# Reading a nanobody interface on a Marinomonas DUF2383 protein

The target is a DUF2383 domain-containing protein from Marinomonas: MTQSKATMPTYSEADARLMLDIFSISFDSSVANATLYARSTNTLEQHVFQRVATQYRALSDSLLSRLMSLPKDSGTMNVEAGYIAKAYLMALKSSNKHAPSRVMSVNRQSLKRIRKMLRRITDRAFVGWLSQYLAWIQLTLDHVQYQRNAMALEQLSSMG

The starting binder is a nanobody: DVQLVESGGGLVQAGGSLGLSCAASGTVTSLAVMGWYRQAPGKQREMVATSLTERYTFYADSAKGRFTISRDNAKNTVYLQMNSLKPEDTAVYYCNYRSLVKLKGGNEYWGQGTQVTVSS

Predicted starting complex, target first:
Amino acid sequence: MTQSKATMPTYSEADARLMLDIFSISFDSSVANATLYARSTNTLEQHVFQRVATQYRALSDSLLSRLMSLPKDSGTMNVEAGYIAKAYLMALKSSNKHAPSRVMSVNRQSLKRIRKMLRRITDRAFVGWLSQYLAWIQLTLDHVQYQRNAMALEQLSSMG
Amino acid sequence: DVQLVESGGGLVQAGGSLGLSCAASGTVTSLAVMGWYRQAPGKQREMVATSLTERYTFYADSAKGRFTISRDNAKNTVYLQMNSLKPEDTAVYYCNYRSLVKLKGGNEYWGQGTQVTVSS
């Protein structure tokens, strides 16, 4: 039996627990947005939720690679739903008219939770790296909100 | 130090089942990846199934649908239930333990391996 030297980074126990929680949230978020994308018939919604799903998936895949040494194309991952998954599930049970806005609300909640956890992480390289992903996702969520606000203002002006 | 004790393995006919177990002891943490790799003669060692906590499990394409990894964190033990075994599954199966947290003596450990032989 030969003990190999670890080439993968290790973390404090507190940081490792936070990183696992962030992975859980990002994975659940990717699945929920992909689900809405698959069932949506509105082209704008499809584009938005495909993009958000892709962004959270890239984050979760990148987190996984930092936490584990898995072979490329490692096959099937089985994941029990985390606590944020319940919030997404409730949003997805909404009517097709309301589900998009409610999923976006949970997307913002997910990002806010990840930022809160990030402020507690002490590994500075990880913080710098994760901050770039969070900024990428935030820009998408802000753009969607801006579009919704612009559409609402157009509706009001047409009524006046 | 972490010590891994593997059990299970043996000879079985194609279509049969075997269960493997691997218990980690010593300076262990639940913040670890535990899993099973295998190496057939003339082939590179390959991942079969791994577990990051009880919640996240990963399977090689060759194993999905037939093999199930499970984990008992209280005992720091990982199990591999292998069903519908094929001659292609014949290999030495190794337990792997890798800590996410720095451990005295190193962060990655391998078991001695157990032979699984599936006859046609």
């Amino acid at each position: 039996m030969t003990q190999s030297k670890a080439t993968m980074p290790t973390y404090s126990e507190a940081d490792a627990r936070l990183m696992l929680d962030i992975f859980s949230i990002s994975f659940d978020s990717s699945v929920a947005n992909a689900t809405l994308y698959a069932r949506s018939t509105n082209t704008l919604e499809q584009h938005v939720f495909q993009r958000v799903a892709t962004q959270y998936r890239a984050l979760s895949d990148s987190l996984l690679s930092r936490l584990m040494s898995l072979p490329k194309d490692s096959g099937t991952m089985n994941v029990e739903a985390g606590y944020i998954a319940k919030a997404y599930l409730m949003a997805l049970k909404s009517s097709n008219k309301h589900a998009p806005s409610r999923v976006m609300s949970v997307n913002r909640q997910s990002l806010k939770r990840i930022r809160k956890m990030l402020r507690r992480i002490t590994d500075r390289a990880f913080v710098g790296w994760l901050s770039q992903y969070l900024a990428w996702i935030q820009l998408t969520l802000d753009h969607v909100q801006y579009q919704r606000n612009a559409m609402a203002l157009e509706q009001l002006s047409s009524m006046g | 130090d972490v010590q891994l004790v593997e059990s299970g393995g043996g000879l079985v006919q194609a279509g049969g089942s075997l269960g493997l177990s691997c218990a980690a002891s010593g300076t262990v943490t639940s913040l670890a990846v535990m899993g099973w790799y295998r190496q057939a003669p003339g082939k590179q060692r390959e991942m079969v199934a791994t577990s990051l906590t009880e919640r996240y499990t990963f399977y090689a394409d060759s194993a999905k649908g037939r093999f199930t990894i499970s984990r008992d964190n209280a005992k720091n033990t990982v199990y591999l239930q292998m069903n519908s075994l094929k001659p292609e599954d014949t290999a030495v199966y190794y337990c792997n333990y890798r800590s996410l947290v720095k451990l005295k003596g190193g962060n990655e450990y391998w078991g001695q391996g157990t032979q699984v032989t599936v006859s046609s």

Residues are numbered sequentially along each chain, with no antibody numbering scheme. Every structure and outcome here is computed, and no affinity has been measured.

The site includes a helical surface with the target's L20, F23, L64, L67 and M68, a strand from T76 to V79, and a loop around Y11. The nanobody's CDR2 runs alongside the strand, CDR3 meets the loop, and CDR1 rests near the target's E13 and R17. Each trial is compared with the reference, the best design up to that point.

## CDR3 and CDR1 against the helices

The binder's L100 forms a backbone hydrogen bond with the target's Y11 and rests against L20 and L67. Is predicted binding preserved with L100M? No, it is reduced. Methionine keeps those contacts, but the binder's R98 loses its hydrogen bond to the L67 backbone. The more flexible side chain may brace the loop less well than leucine.

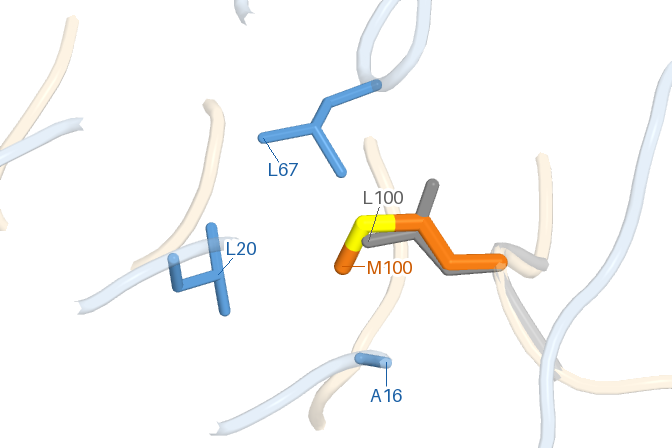
L100M beside the target's A16, L20 and L67, with the old side chain in gray, the new one in orange and target residues in blue. Throughout, dashed lines are the polar contacts of just the one model drawn; the discussion ignores those that don't recur across predictions.

In CDR1, L31 lies against the target's E13 and R17. Is L31Q expected to enhance or reduce affinity? It is expected to reduce it. Glutamine touches A16, R17 and L20, while the binder's R55 and T57 lose their backbone pairing with the target's E80 and N78. Despite some new contacts elsewhere, the shift seems to loosen CDR2 from the strand.

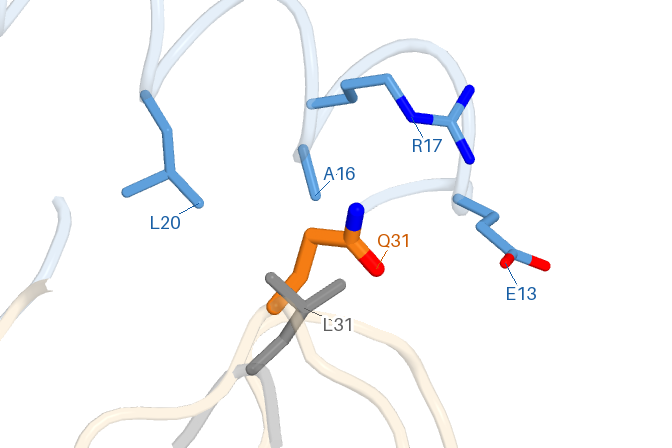
L31Q with the target's E13, A16, R17 and L20.

The binder's R55 hydrogen-bonds to the target's S24 and E80, and F58 sits among L64, M68, L70 and M77. Would R55S with F58K strengthen the modelled grip? No, it weakens greatly, and no reliable pose emerges. The pair removes both a polar anchor and a hydrophobic ring, and their effects cannot be separated.

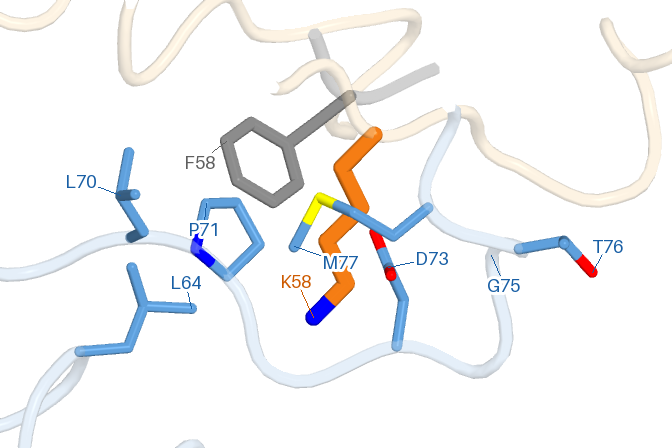
F58K with the target's L64, L70, P71 and nearby residues from D73 to M77.

The binder's R98 contacts the target's M8 and M68 and hydrogen-bonds to the L67 backbone, while S99 only grazes T10. Would skipping R98L with S99H mean missing a better predicted binder? No, computed binding declines sharply, leaving the placement uncertain. Leucine cannot make arginine's side-chain hydrogen bond, though the bulkier histidine could also be responsible.

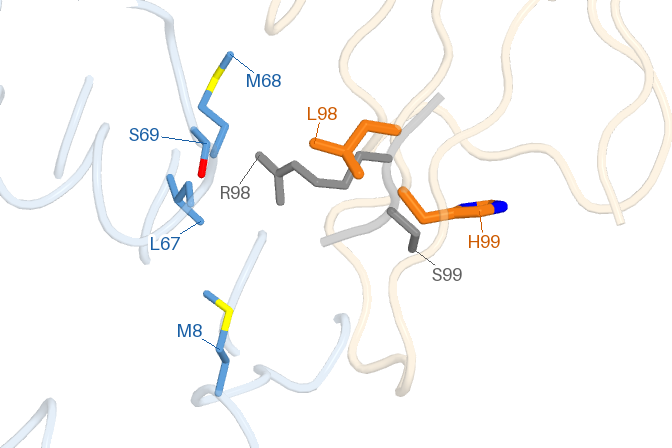
R98L and S99H with the target's M8, L67, M68 and S69.

Imagine L31E with R98H, changing the binder's contact with E13 and R17 along with its contact with M8, L67 and M68. How would predicted affinity compare? It is lower than the reference's. E31 forms a salt bridge with the target's R17 but also sits near the like charge of E13. H98 retains only M8, and the binder's Y59 loses its backbone bond to T76. Together these costs probably outweigh the salt bridge.

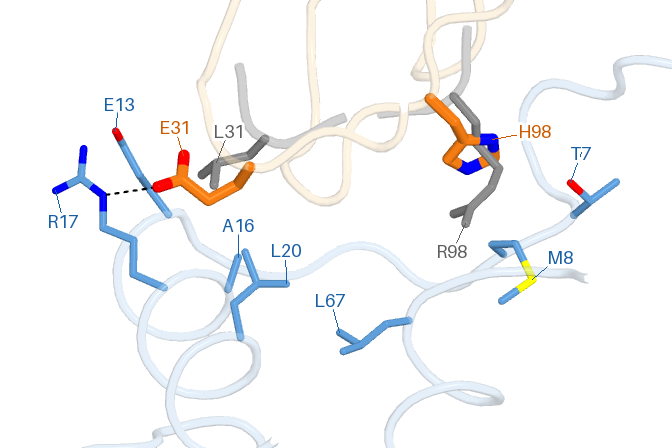
L31E and R98H among target residues including M8, E13, R17 and L67.

L31Y with L100W puts aromatic rings in place of the leucines facing the target's E13 and R17, and L20 and L67. Does binding hold up in the prediction? No, it falls steeply, and the binder finds no dependable position. Crowding at either site is plausible.

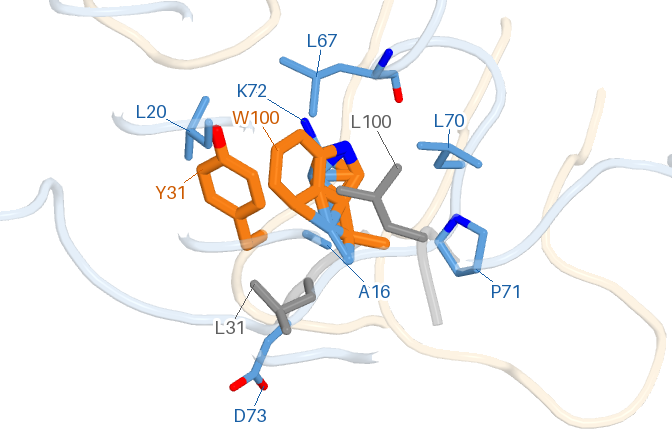
L100W and L31Y with target residues including A16, L20, L67 and L70.

## CDR2 and the hydrophobic patch

F58R replaces the binder's ring among the target's L64, M68, L70 and M77. Should it raise or lower affinity? It is expected to do neither. Arginine hydrogen-bonds to S74 and lies along G75 and M77, perhaps making up for the lost hydrophobic contacts. The ring appears dispensable, and a positive charge here need not be harmful. The reference stays unchanged.

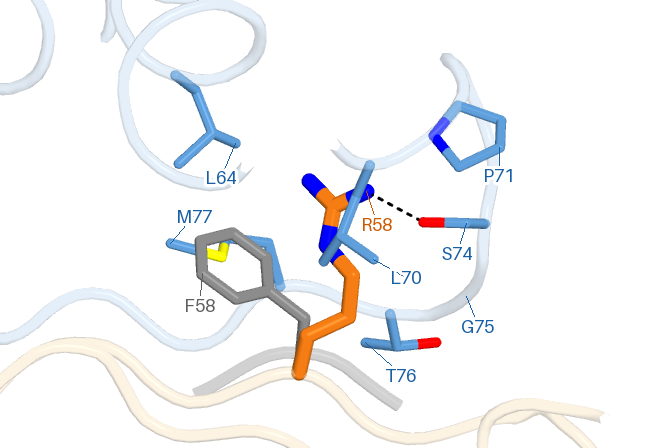
F58R with target residues including L64, L70, S74, G75 and M77.

The binder's L52 nestles against the target's L20 and M68, while G106 just brushes Q3. Would L52Q with G106K tighten the predicted grip? No, it becomes much weaker, with no trustworthy pose. A polar amide may suit that greasy surface poorly, and losing glycine could also strain CDR3.

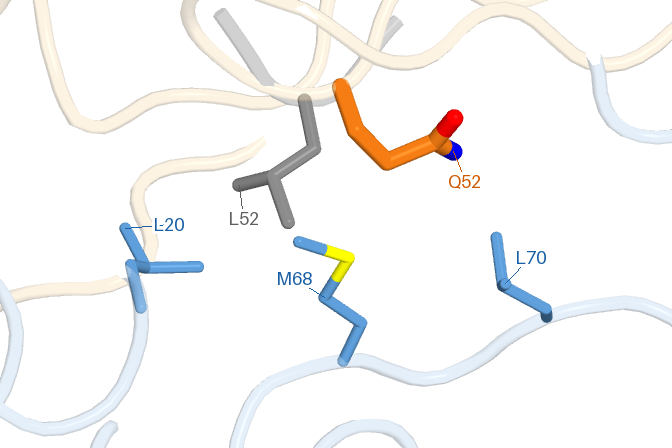
L52Q with the target's L20, M68 and L70.

Next, F58V shrinks the side chain touching L64, M68, L70 and M77, and K104P changes a CDR3 residue with no lasting target contact. Would passing over this pair mean missing a better binder? Yes, it is predicted to bind better, and it becomes the reference.

V58 touches the target's M68, L70 and G75, while P104 stays clear of the target. The binder's Y56 now reaches L20, and L100 trades L20 for A16. Valine favors strand conformations and proline may stiffen the loop, so either could explain the gain.

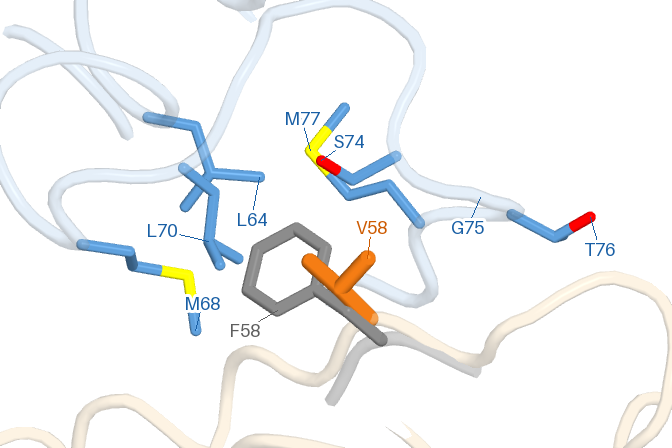
F58V with the target's L64, M68, L70 and S74 through M77.

Suppose the new reference takes Y56I and S99N, where Y56 covers the target's L20, F23 and V79 and S99 skims T10. How would affinity compare? It is predicted to be lower. I56 keeps F23 and V79 but exchanges L20 for M77, and N99 has no consistent contact. The binder's V58 also slips off M68 and L70, suggesting that CDR2 sits less well on the patch.

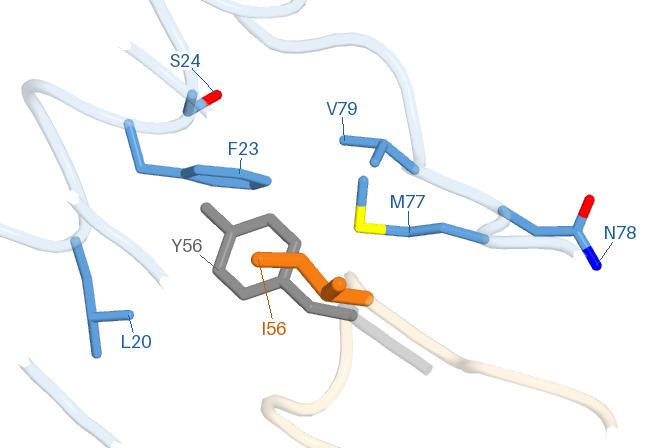
Y56I with the target's L20, F23, S24, M77, N78 and V79.

## Alongside the target's strand

The binder's Y59 pairs with the target's T76 through the backbone, and Y109 makes no persistent contact in this reference. Is modelled binding preserved with Y59T and Y109F? It is preserved and improved, so both replacements carry forward. T59 keeps the backbone bond, F109 remains off the target, and V58 gains a contact with S74.

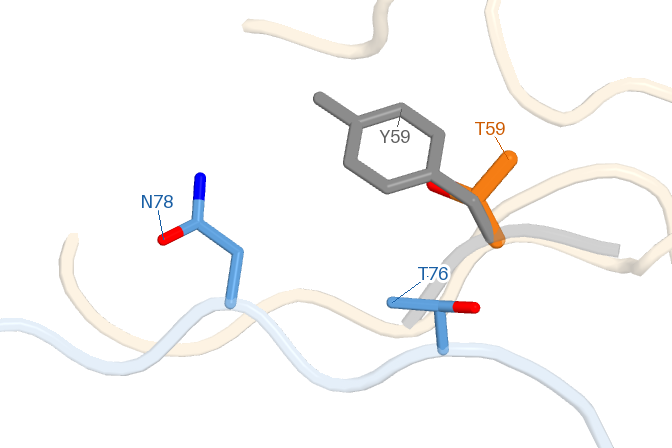
Y59T beside the target's T76 and N78.

T59Y restores tyrosine at the position paired with T76 while keeping F109. Is it expected to enhance or reduce affinity? It is expected to reduce it, so T59 stays. The backbone bond survives, but V58 loses S74 again. This isolates a benefit of threonine, whose compact, branched side chain may help seat CDR2 against the strand.

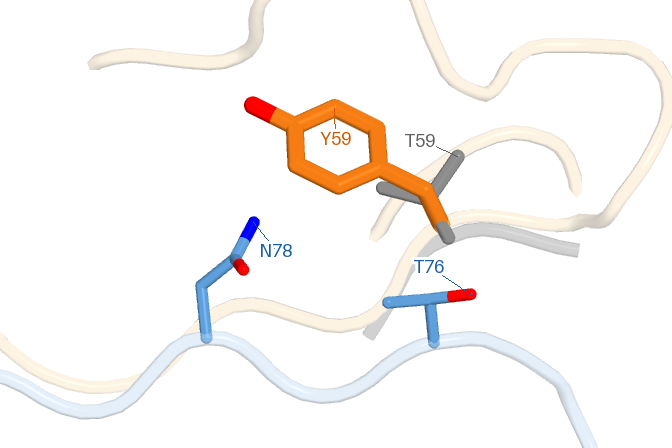
T59Y beside the target's T76 and N78.

## CDR3 at the Y11 loop

The binder's L100 now rests on the target's A16 and L67 while bonding to the Y11 backbone, and K102 lightly touches T10 and Y11. Would L100V with K102N strengthen the computed grip? No, it weakens greatly, and the complex cannot be modelled with confidence. Valine may be too short to fill leucine's place, although K102N could contribute.

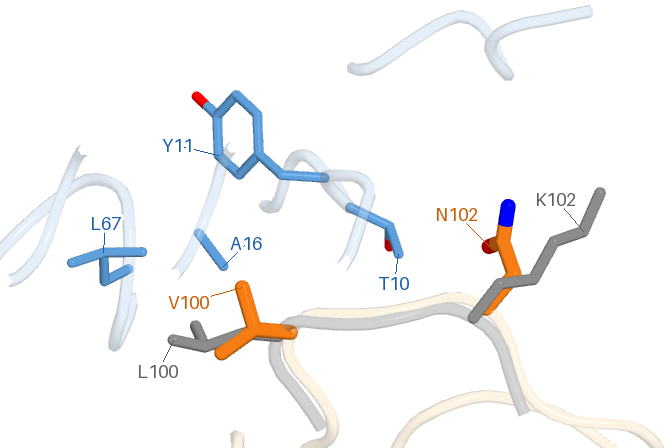
L100V and K102N with the target's T10, Y11, A16 and L67.

L100K puts a charge at that same spot by A16 and L67, and E108D shortens a binder side chain touching the target's M8. Would dropping the pair cost us a better binder? No, predicted binding is far worse. The nanobody adopts a different pose, with K100 bonding through its backbone to S24 and forming a salt bridge with D28, and D108 out of contact. Lysine may be a poor match for the original nonpolar site.

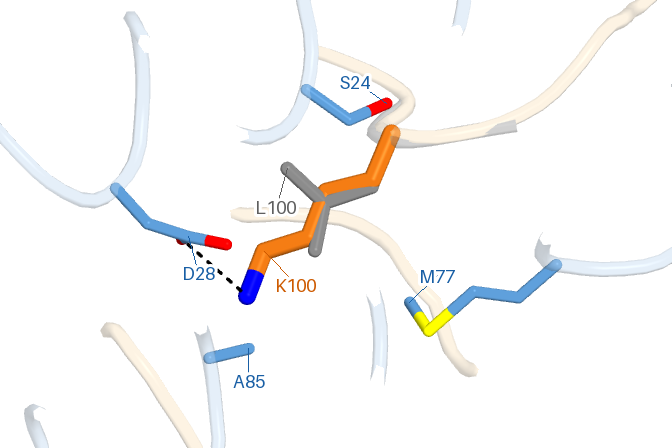
L100K with the target's S24, D28, M77 and A85, with the old binder laid onto the new pose.

## CDR1 and CDR2, from the helices to the strand

Picture the reference with S51Q and Y56H, where S51 has only a glancing contact with the target's M68 and Y56 covers L20, F23 and V79. How would predicted affinity compare? It is much lower. Q51 makes no stable contact, while H56 leaves L20, reaches S24 and F27, and hydrogen-bonds to D28. The binder's L52 loses L20 and L67, a likely cost that the new bond fails to repay.

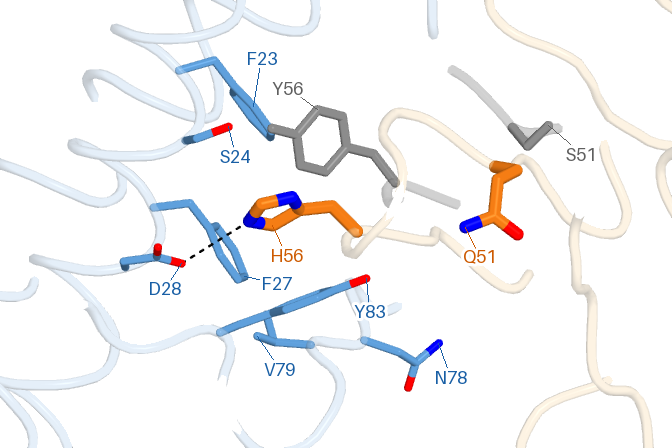
Y56H and S51Q with target residues including F23, S24, F27, D28 and V79.

L31F enlarges the binder residue against E13 and R17, and L52I reshapes the one against L20, L67 and M68. Is binding preserved in the model? No, it drops sharply, and no convincing arrangement appears. Both replacements are hydrophobic, which suggests that shape matters in at least one of these places.

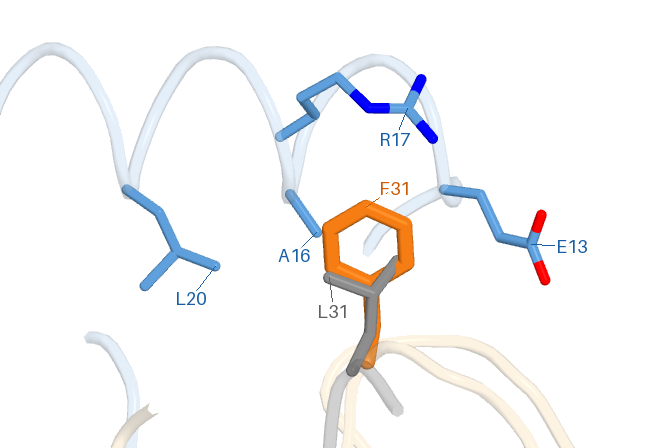
L31F with the target's E13, A16, R17 and L20.

L31E brings an acid to the position by E13 and R17, this time with T50V, at a binder residue on the fringe of M68 and L70. Is the pair expected to help or hurt affinity? It is expected to hurt greatly, with the pose left unresolved. Repulsion from the target's E13 is possible, but there are no reliable contacts to confirm it or to clear T50V.

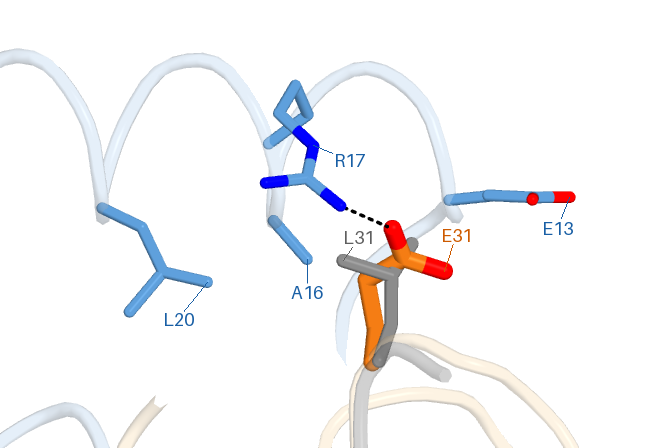
L31E with the target's E13, A16, R17 and L20.

The binder's T57 pairs with the target's N78 through the backbone. Would T57S strengthen the predicted grip? Yes, it does, and this becomes the reference. Serine keeps the same bond with one less methyl group. The contacts do not explain the gain.

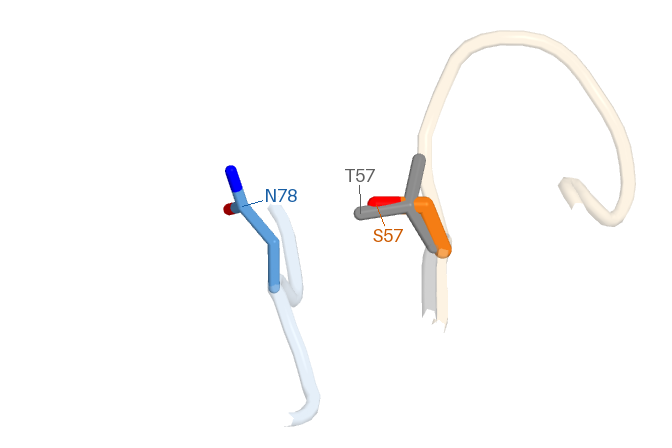
T57S beside the target's N78.

## The whole interface

The best design carries T57S, F58V, Y59T, K104P and Y109F. It is predicted to bind far better than the start, with a confidently modelled interface.

Its sequence is: DVQLVESGGGLVQAGGSLGLSCAASGTVTSLAVMGWYRQAPGKQREMVATSLTERYSVTADSAKGRFTISRDNAKNTVYLQMNSLKPEDTAVYYCNYRSLVKLPGGNEFWGQGTQVTVSS

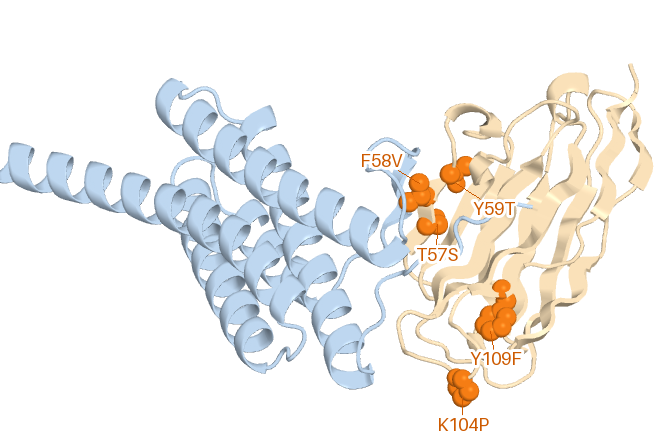
The final complex, with the target in pale blue, the binder in pale orange and side chains that differ from the start as orange spheres.

The predictions favor a CDR2 whose positions 55, 57 and 59 pair through the backbone with the target's E80, N78 and T76. Small side chains suit this stretch. Serine at 57 and threonine at 59 each have direct support, whereas V58 is tested only together with P104, and F109 shows no clear benefit of its own.

Beside the strand, the favored design covers the target's hydrophobic patch with L52 on L20, L67 and M68, and Y56 on L20, F23 and V79. It keeps R55 at E80 and R98 against M8 and M68. All replacements at these positions come in pairs, so the evidence for each is indirect.

The predictions also favor leucine at 31, against E13 and R17, and at 100, where the backbone bonds to Y11 and the side chain meets A16 and L67. Every variant that changes either leucine fares worse, including those with bulky rings or charges. Above all, they argue against giving up backbone pairing or hydrophobic fit for a new salt bridge or side-chain hydrogen bond.